Fitting an antibody to a charged helical face of EspC

A helical surface crowded with both acids and bases is an awkward thing to bind. Each charged side chain gives up water when covered and needs a suitable partner in return, yet a group that suits one residue may repel its neighbour. The site here is such a surface, with few hydrophobic residues, on the excreted virulence factor EspC (Type VII ESX diderm) from Promicromonospora. The binder is an antibody Fv. Nothing here is measured: structures and binding effects alike are computed predictions.

Target sequence: MFTRRITEKDTPGLISQMGQDLEQTHTMVRFMQKWAGETGLDALAESLRGAARAINEATGAAQDAYRAATDKEARDR

Starting Fv: VH: EVQLQQSGPELVQPGASVKISCKTSGYTFTLFWMHWVKQSHGKSLEWIGGIDPKDGETSYKQSFKDKATLTVDKSSSTAYMELNSLTSEDSAVYYCATEDFDYWGQGTLVTVSA VL: DILLTQSPAILSVSPGERVSFSCRASQSVYNYLHWFQQRINGSPRLLIEYTSFSASGIPSRFSGSGSGTDFTLTINSVESEDIADYYCQQIKNGRSTFGSGTKLEIK

The predicted pose of the binder on its target:
Amino acid sequence: MFTRRITEKDTPGLISQMGQDLEQTHTMVRFMQKWAGETGLDALAESLRGAARAINEATGAAQDAYRAATDKEARDR
Amino acid sequence: EVQLQQSGPELVQPGASVKISCKTSGYTFTLFWMHWVKQSHGKSLEWIGGIDPKDGETSYKQSFKDKATLTVDKSSSTAYMELNSLTSEDSAVYYCATEDFDYWGQGTLVTVSA
Amino acid sequence: DILLTQSPAILSVSPGERVSFSCRASQSVYNYLHWFQQRINGSPRLLIEYTSFSASGIPSRFSGSGSGTDFTLTINSVESEDIADYYCQQIKNGRSTFGSGTKLEIK
């Protein structure tokens, strides 16, 4: 199990990268879900639907964290 | 082949209600949300809401919460939208579309005239 | 709600020219931005999904780019069959809004 300490200076850049990775992951999972549903792999499609929903929630949380981090930098300047 | 076939045009009087159908084929109906979109003459597209056919969960644009009611019939793979208390502002073409908007019905023209 | 502003309202170009359509969002929509073509009397047709992925059966002359709040649809060599209205759409959080549209005219 890895834990990495993130300094305050690193925070907006790292959150931005995390959000981009989550966006790409969500996109690919949605394509896989569509393919599974169209080919009749219903159990797989249902599982991927749940995964896509969870990734979308994480993407939103990352965006909120980025906004908060950049607002804090502007205030502290 | 995925197909969404909507019911035919409606001419109705103000104050009436109309129920539009969207019959689907070519995919598993319960795995994907169904969305409804309004397009008034010469205007842009406006999302009305969506429904999850698996359990009937709905999401509506706030301005349509008291106007539109979305339902499904799983046994016929058909989605429905009911519009109530019609006014001339409700005259439009209404579309059904699949979850990622990659398949659309042909549209249903609703005309509300005095 | 997230506003999508498309500009310009009308694009007029000659066949074979490169044309670009602009869509700006009032807040980040991530890459959850789609582009549609609607010919006269037709249903909307999905061209580009998730900012830059071509939908099935879409000619390679259509491409999309952008991120966050600024998005572009490009036709690298316009053909007469491309006469249509073009809309952007965001699907963030399962709620959707559409842009006001850009009409493409040839000549």

Antibody residues carry H: for the heavy chain or L: for the light chain, and target residues have no prefix. Numbering runs sequentially along each chain. Each variant is made from the current lead and compared with it, beginning with the starting Fv.

Variant 1. If H:Leu31→Phe, L:Tyr30→Leu and L:Gly94→Asn are introduced, the predicted verdict is weaker binding. In the starting Fv, H:Leu31 of CDR-H1 rests against Asp42, Ala45 and Glu46, L:Tyr30 of CDR-L1 lies on Glu23, Thr59 and Gln63, and L:Gly94 of CDR-L3 has no lasting contact. The variant cannot be placed reliably on the target, so its new contacts are unknown and no single mutation can be blamed.

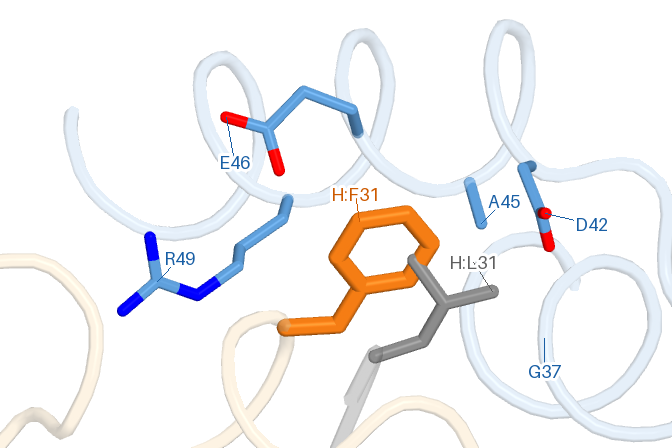
H:Leu31→Phe near Asp42, Ala45 and Glu46, with the old side chain gray, the new one orange and target residues blue. Throughout, dashed lines are the polar contacts of just the one model drawn; some don't hold up in repeat predictions, and the text doesn't count them.

Variant 2 combines L:Ser28→Asn, L:Asn31→Arg and L:Lys92→Phe, and the computed effect on binding is favorable. Where serine only grazes Gln63, L:Asn28 makes a backbone hydrogen bond to it. L:Arg31 trades a hydrogen bond with Thr27 for packing against Glu23, a natural partner for a base. L:Phe92 covers Thr59, Gly60 and Gln63, where lysine has no steady hold; glycine's lack of a side chain may leave room for the ring. L:Tyr30 also gains Gly19 and Gln20, although the CDR-L2 aromatics lose some packing. Credit belongs to the set, which becomes the current lead.

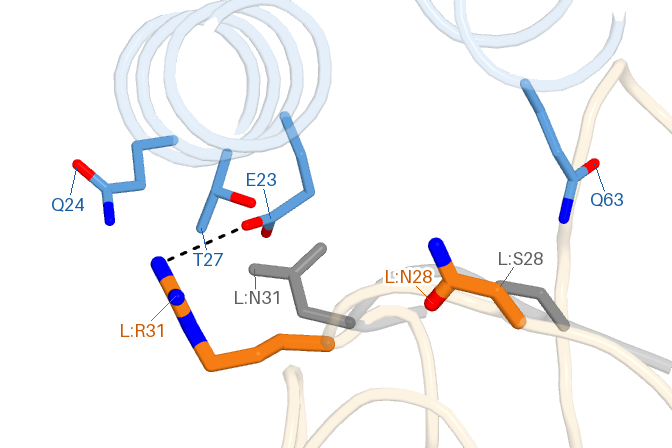
L:Asn31→Arg and L:Ser28→Asn with Glu23, Thr27 and Gln63.

Variant 3. Probably, L:Asn28→Thr, L:Tyr30→Glu and L:Asn93→Gln leave the Fv with much weaker predicted binding. In the lead, L:Asn28 bonds to Gln63, L:Tyr30 spans Gly19, Gln20, Glu23, Thr59 and Gln63, and L:Asn93 just brushes the target around Asn56. No dependable complex emerges. Replacing a broad ring with an acid beside Glu23 is a plausible cause.

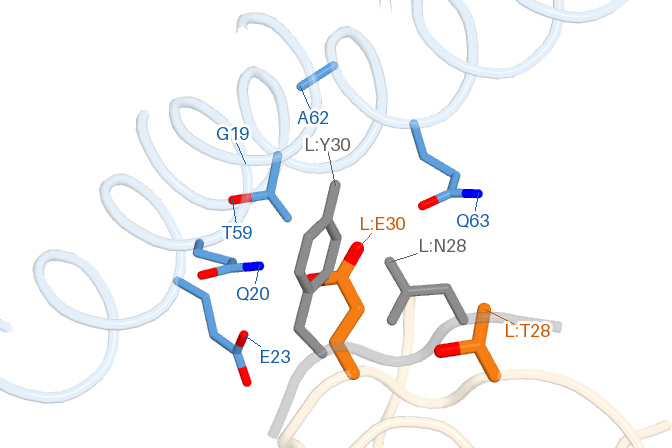
L:Tyr30→Glu and L:Asn28→Thr near Glu23, Thr59 and Gln63.

Variant 4. With H:Asp102→Leu, the predicted verdict for binding is impairment. This CDR-H3 aspartate forms a salt bridge with Lys34, which leucine cannot do, and the modelled placement becomes uncertain. Since the mutation stands alone, it suggests that the charge pair is worth keeping, despite the acidic Glu38 nearby.

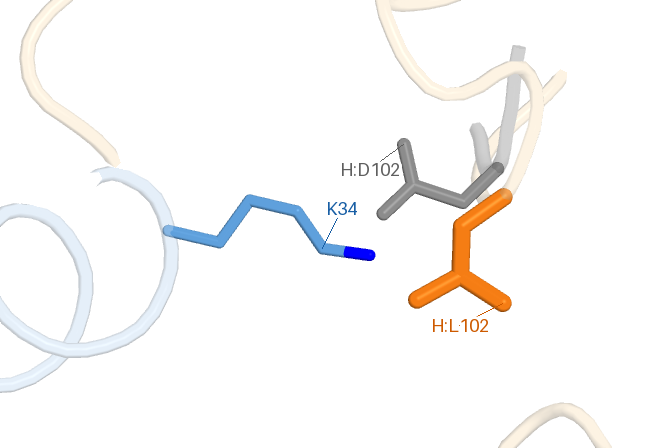
H:Asp102→Leu beside Lys34.

Variant 5 carries H:Thr28→Ala, H:Asp52→Leu and L:Arg31→Val; the predicted effect on binding is strongly unfavorable. The lead uses H:Thr28 to hydrogen-bond with Asp42, H:Asp52 of CDR-H2 to pair with Arg49, and L:Arg31 to pack against Glu23. All the replacements are nonpolar, and no trustworthy arrangement is found. Taking polar partners away from charged target residues likely costs more than hydrocarbon can repay.

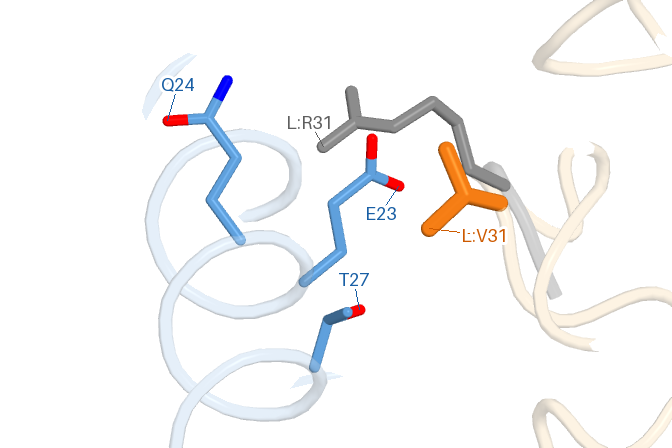
L:Arg31→Val near Glu23, Gln24 and Thr27.

Variant 6. After L:Val29→Phe, L:Tyr30→Asp and L:Tyr50→Lys, the Fv is expected to bind far less tightly. L:Val29 scarcely meets Gln63 in the lead, while L:Tyr30 covers the patch around Glu23 and L:Tyr50 of CDR-L2 leans on Thr27 and Phe31. The variant's position is unresolved. An acid again sits at L:30, though the lost ring at L:50 or added bulk at L:29 could also matter.

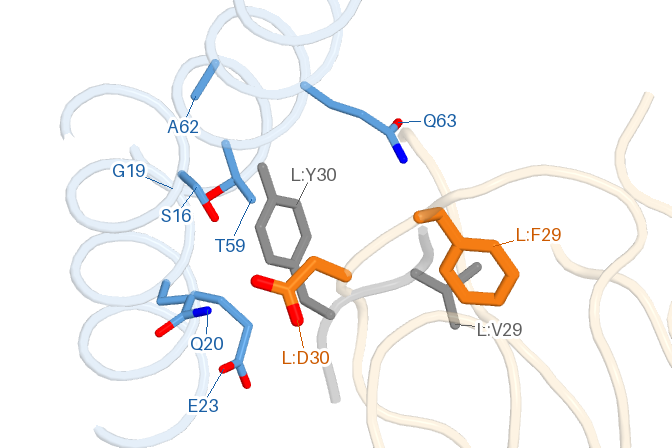
L:Tyr30→Asp and L:Val29→Phe, laid onto the earlier design's pose, near Gln20, Glu23 and Gln63.

Variant 7. If H:Leu31→Tyr, L:Arg31→Asp and L:Phe92→Lys are made, the computed verdict is a large loss of binding. They disturb the packing on Ala45 and its acidic neighbours, on Glu23, and on Thr59 and Gly60, respectively. No credible docking remains to inspect. The charge reversal facing Glu23 is an obvious suspect, but it is not tested alone.

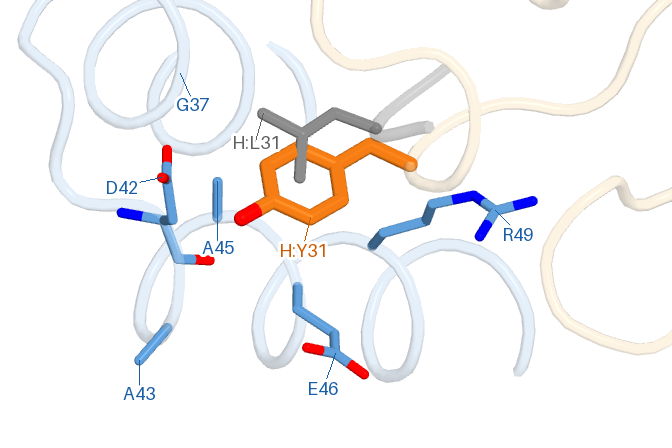
H:Leu31→Tyr near Asp42, Ala45 and Glu46.

Variant 8 has H:Thr28→Asn, H:Glu57→Asp and L:Phe92→Lys, with a predicted effect that is unfavorable for binding. In the lead these residues hydrogen-bond to Asp42, form a salt bridge with Arg53 and cover the Gly60 patch. The new complex is too uncertain to read. Aspartate keeps the charge but may lack the reach for Arg53, and lysine offers no flat face to replace the ring.

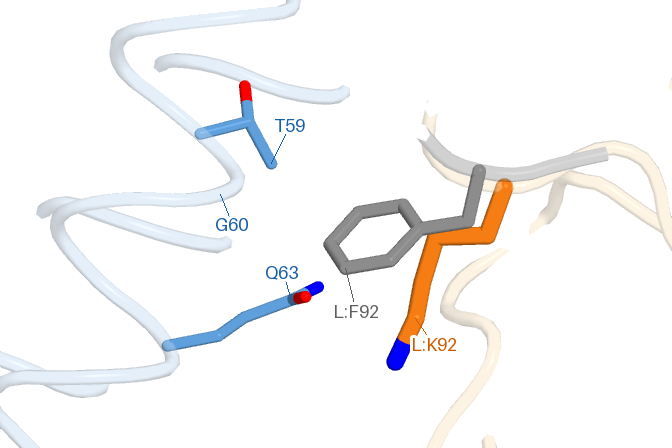
L:Phe92→Lys over Thr59, Gly60 and Gln63.

Variant 9. H:Thr28→Val, H:Asp52→Thr and L:Glu49→Leu probably leave binding much weaker, according to the prediction. Valine has threonine's shape without the hydroxyl that bonds to Asp42, and threonine lacks the charge that pairs with Arg49. The framework residue L:Glu49 packs against Phe31 and, in the starting Fv, also pairs with Lys34. No settled binding mode appears; as in variant 5, the loss of polar partners is a reasonable explanation.

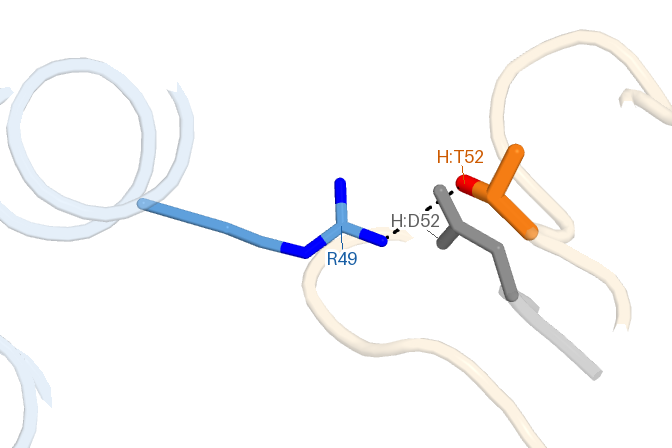
H:Asp52→Thr beside Arg49.

Variant 10. If H:Leu31→Ala, H:Asp100→Pro and L:Asn93→His go in, the predicted verdict is severe impairment. Alanine shortens the side chain resting on Ala45, proline removes a salt bridge to Arg30 and constrains the CDR-H3 backbone, and L:Asn93 has only glancing contacts to lose. The Fv again cannot be positioned with assurance. Larger and smaller residues at H:31 have both fared poorly, but always alongside other mutations.

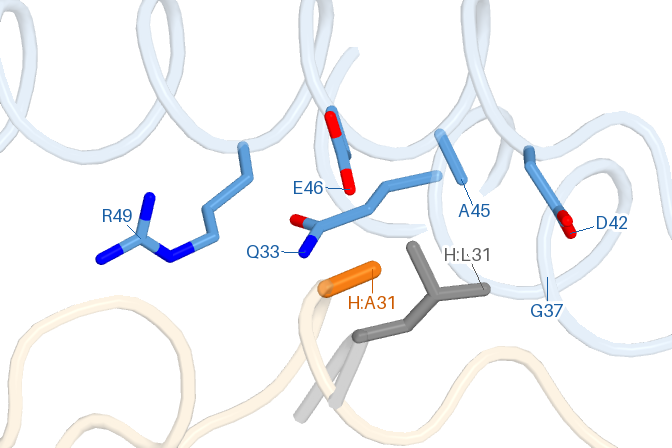
H:Leu31→Ala near Asp42, Ala45 and Glu46.

Variant 11 is L:Tyr50→Arg, and its computed effect is favorable for binding. Tyrosine packs against Thr27 and Phe31; arginine keeps the Thr27 packing and adds a hydrogen bond to it, despite coming close to the like-charged Arg30. Elsewhere, H:Leu31 gains a backbone hydrogen bond to Arg49. The benefit probably reflects the reach and hydrogen bonding of the guanidinium group more than its charge. Lysine here belongs to a much poorer variant, although other mutations cloud that comparison. This becomes the current lead.

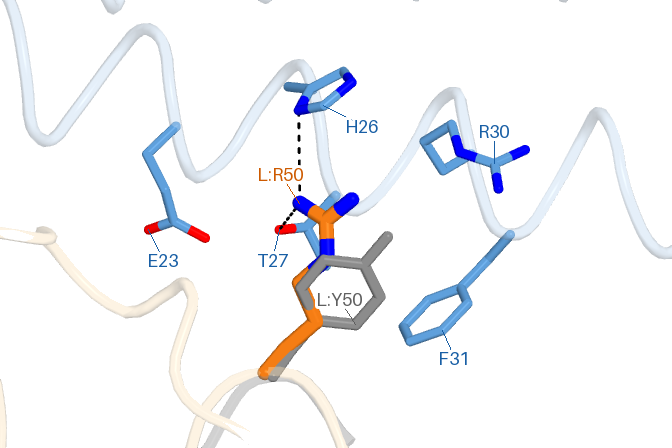
L:Tyr50→Arg among Thr27, Arg30 and Phe31.

Variant 12. H:Lys54→Tyr is expected to leave the Fv binding less tightly. This CDR-H2 lysine forms a salt bridge with Glu46 while sitting near Arg49. Tyrosine packs against both and removes the like-charge pairing, but gives up the bridge. H:Asp52 gains a bridge to Arg53, and H:Leu31 loses its backbone bond to Arg49. On balance, pairing with Glu46 seems more valuable than covering it.

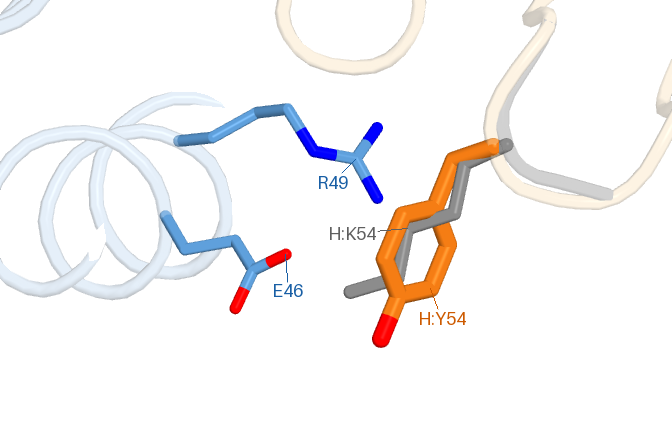
H:Lys54→Tyr beside Glu46 and Arg49.

Variant 13. If H:Phe29→Ile, L:Tyr30→Leu and L:Thr51→Ala are introduced, the predicted verdict for binding is improvement. H:29 and L:51 have no stable target contact before or after. L:Leu30 lies on Glu23 and Gln63, a smaller footprint than the tyrosine's. Meanwhile H:Tyr103 gains a hydrogen bond to Glu38, L:Arg50 settles against Phe31, and L:Gln27 loses its bond to Arg67. A shift in seating may account for the gain. The same leucine appears in the weaker variant 1, so it cannot take the credit alone. All three mutations pass into the current lead.

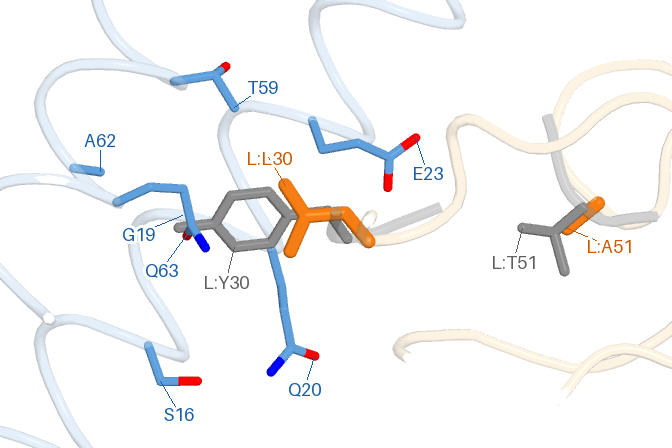
L:Tyr30→Leu and L:Thr51→Ala, with Glu23, Thr59 and Gln63.

Variant 14 brings H:Met34→Ile, L:Gly94→Asn and L:Ser96→Ala; the modelled effect on binding is favorable. None of these positions holds a contact with the target in either form. New packing appears elsewhere: H:Tyr103 on Glu38, L:Leu30 on Gln20 and L:Phe53 on Thr27. The mutations may adjust how the loops are supported, but the contacts do not establish a cause. The set is carried forward as the current lead.

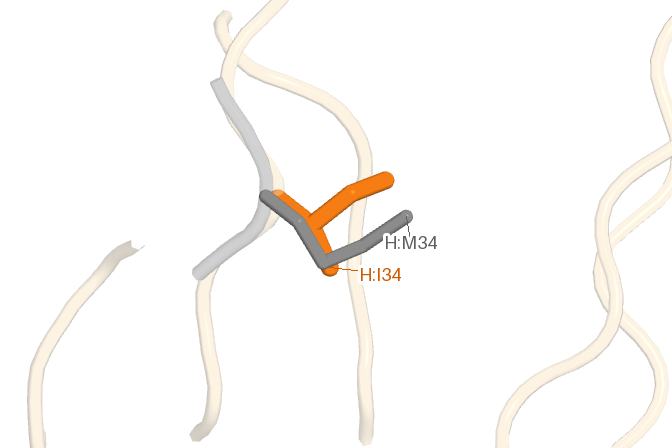
H:Met34→Ile, with no target residue close enough to be drawn.

Variant 15. Probably, H:Tyr103→Phe, L:Arg31→Tyr and L:Arg50→Val leave predicted binding far weaker. Without its hydroxyl, H:Phe103 loses the hydrogen bond to Glu38 and hardly reaches it. L:Tyr31 still packs against Glu23 but lacks the salt bridge and Gln24 contact that arginine makes in the lead. L:Val50 touches Thr27 without bonding to it and misses Phe31. L:Leu30 and L:Phe53 also lose packing. Although H:Leu31 regains its bond to Arg49, each mutation removes a polar interaction, which likely explains the drop.

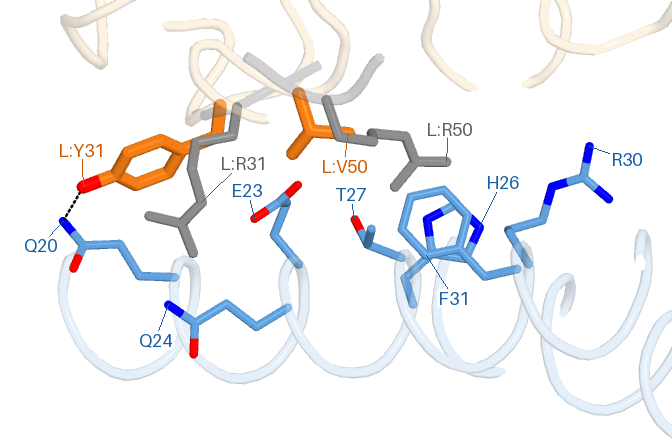
L:Arg50→Val and L:Arg31→Tyr near Glu23, Thr27 and Phe31.

Variant 16. With L:Leu30→Asn, the computed verdict is weaker binding. Leucine lies across Gly19, Gln20, Glu23 and Gln63, whereas asparagine keeps only Glu23. The L:Asn28 bond to Gln63 and the L:Arg31 bridge to Glu23 vanish too. This lone mutation suggests that a hydrophobic side chain here seats CDR-L1 so that its neighbours can bond, consistent with the poor showing of the variants carrying acids at this position.

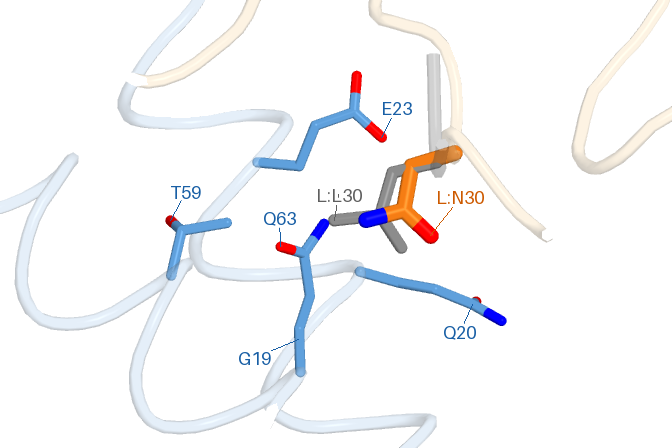
L:Leu30→Asn near Gly19, Gln20, Glu23 and Gln63.

The best design overall is variant 14, which accumulates the mutations of variants 2, 11, 13 and 14. It is predicted to bind far better than the starting Fv, and its interface is modelled with confidence.

Final Fv: VH: EVQLQQSGPELVQPGASVKISCKTSGYTITLFWIHWVKQSHGKSLEWIGGIDPKDGETSYKQSFKDKATLTVDKSSSTAYMELNSLTSEDSAVYYCATEDFDYWGQGTLVTVSA VL: DILLTQSPAILSVSPGERVSFSCRASQNVLRYLHWFQQRINGSPRLLIERASFSASGIPSRFSGSGSGTDFTLTINSVESEDIADYYCQQIFNNRATFGSGTKLEIK

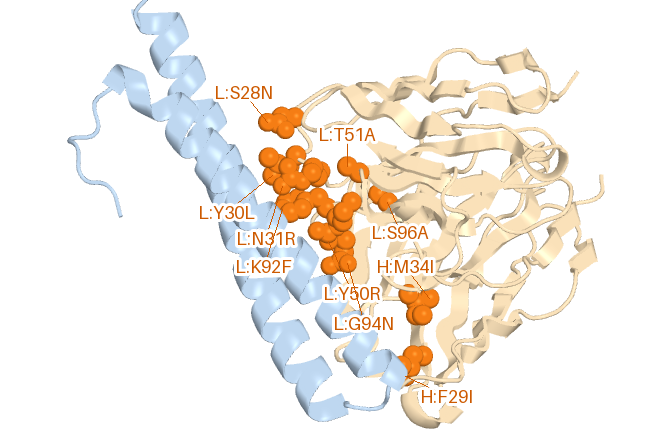
The whole final complex, with the target pale blue, the Fv pale orange and side chains that differ from the start shown as orange spheres.

For this target, the predictions favor a heavy chain that answers charge with charge. It carries acids at H:52 and H:57 for Arg49 and Arg53, at H:99 and H:100 for Arg30, and at H:102 for Lys34, together with a lysine at H:54 for Glu46. Hydroxyls at H:28 and H:103 serve Asp42 and Glu38, while H:Leu31 and H:Phe32 supply packing.

On the light chain, they favor a hydrophobic residue at L:30, arginine at L:31 for Glu23, and arginine at L:50 for Thr27 and Phe31. Aromatic rings at L:32, L:53 and L:92 cover His26, Phe31 and the Gly60 patch, and L:Glu49 adds another partner for Lys34. Single mutations support the choices at H:54, H:102, L:30 and L:50; the rest are inferred from grouped mutations or modelled contacts.

The predictions disfavor acids facing Glu23, a small polar residue at L:30, and trading salt bridges or hydrogen bonds for packing alone. A nearby like charge appears tolerable when the side chain also has a good partner of its own.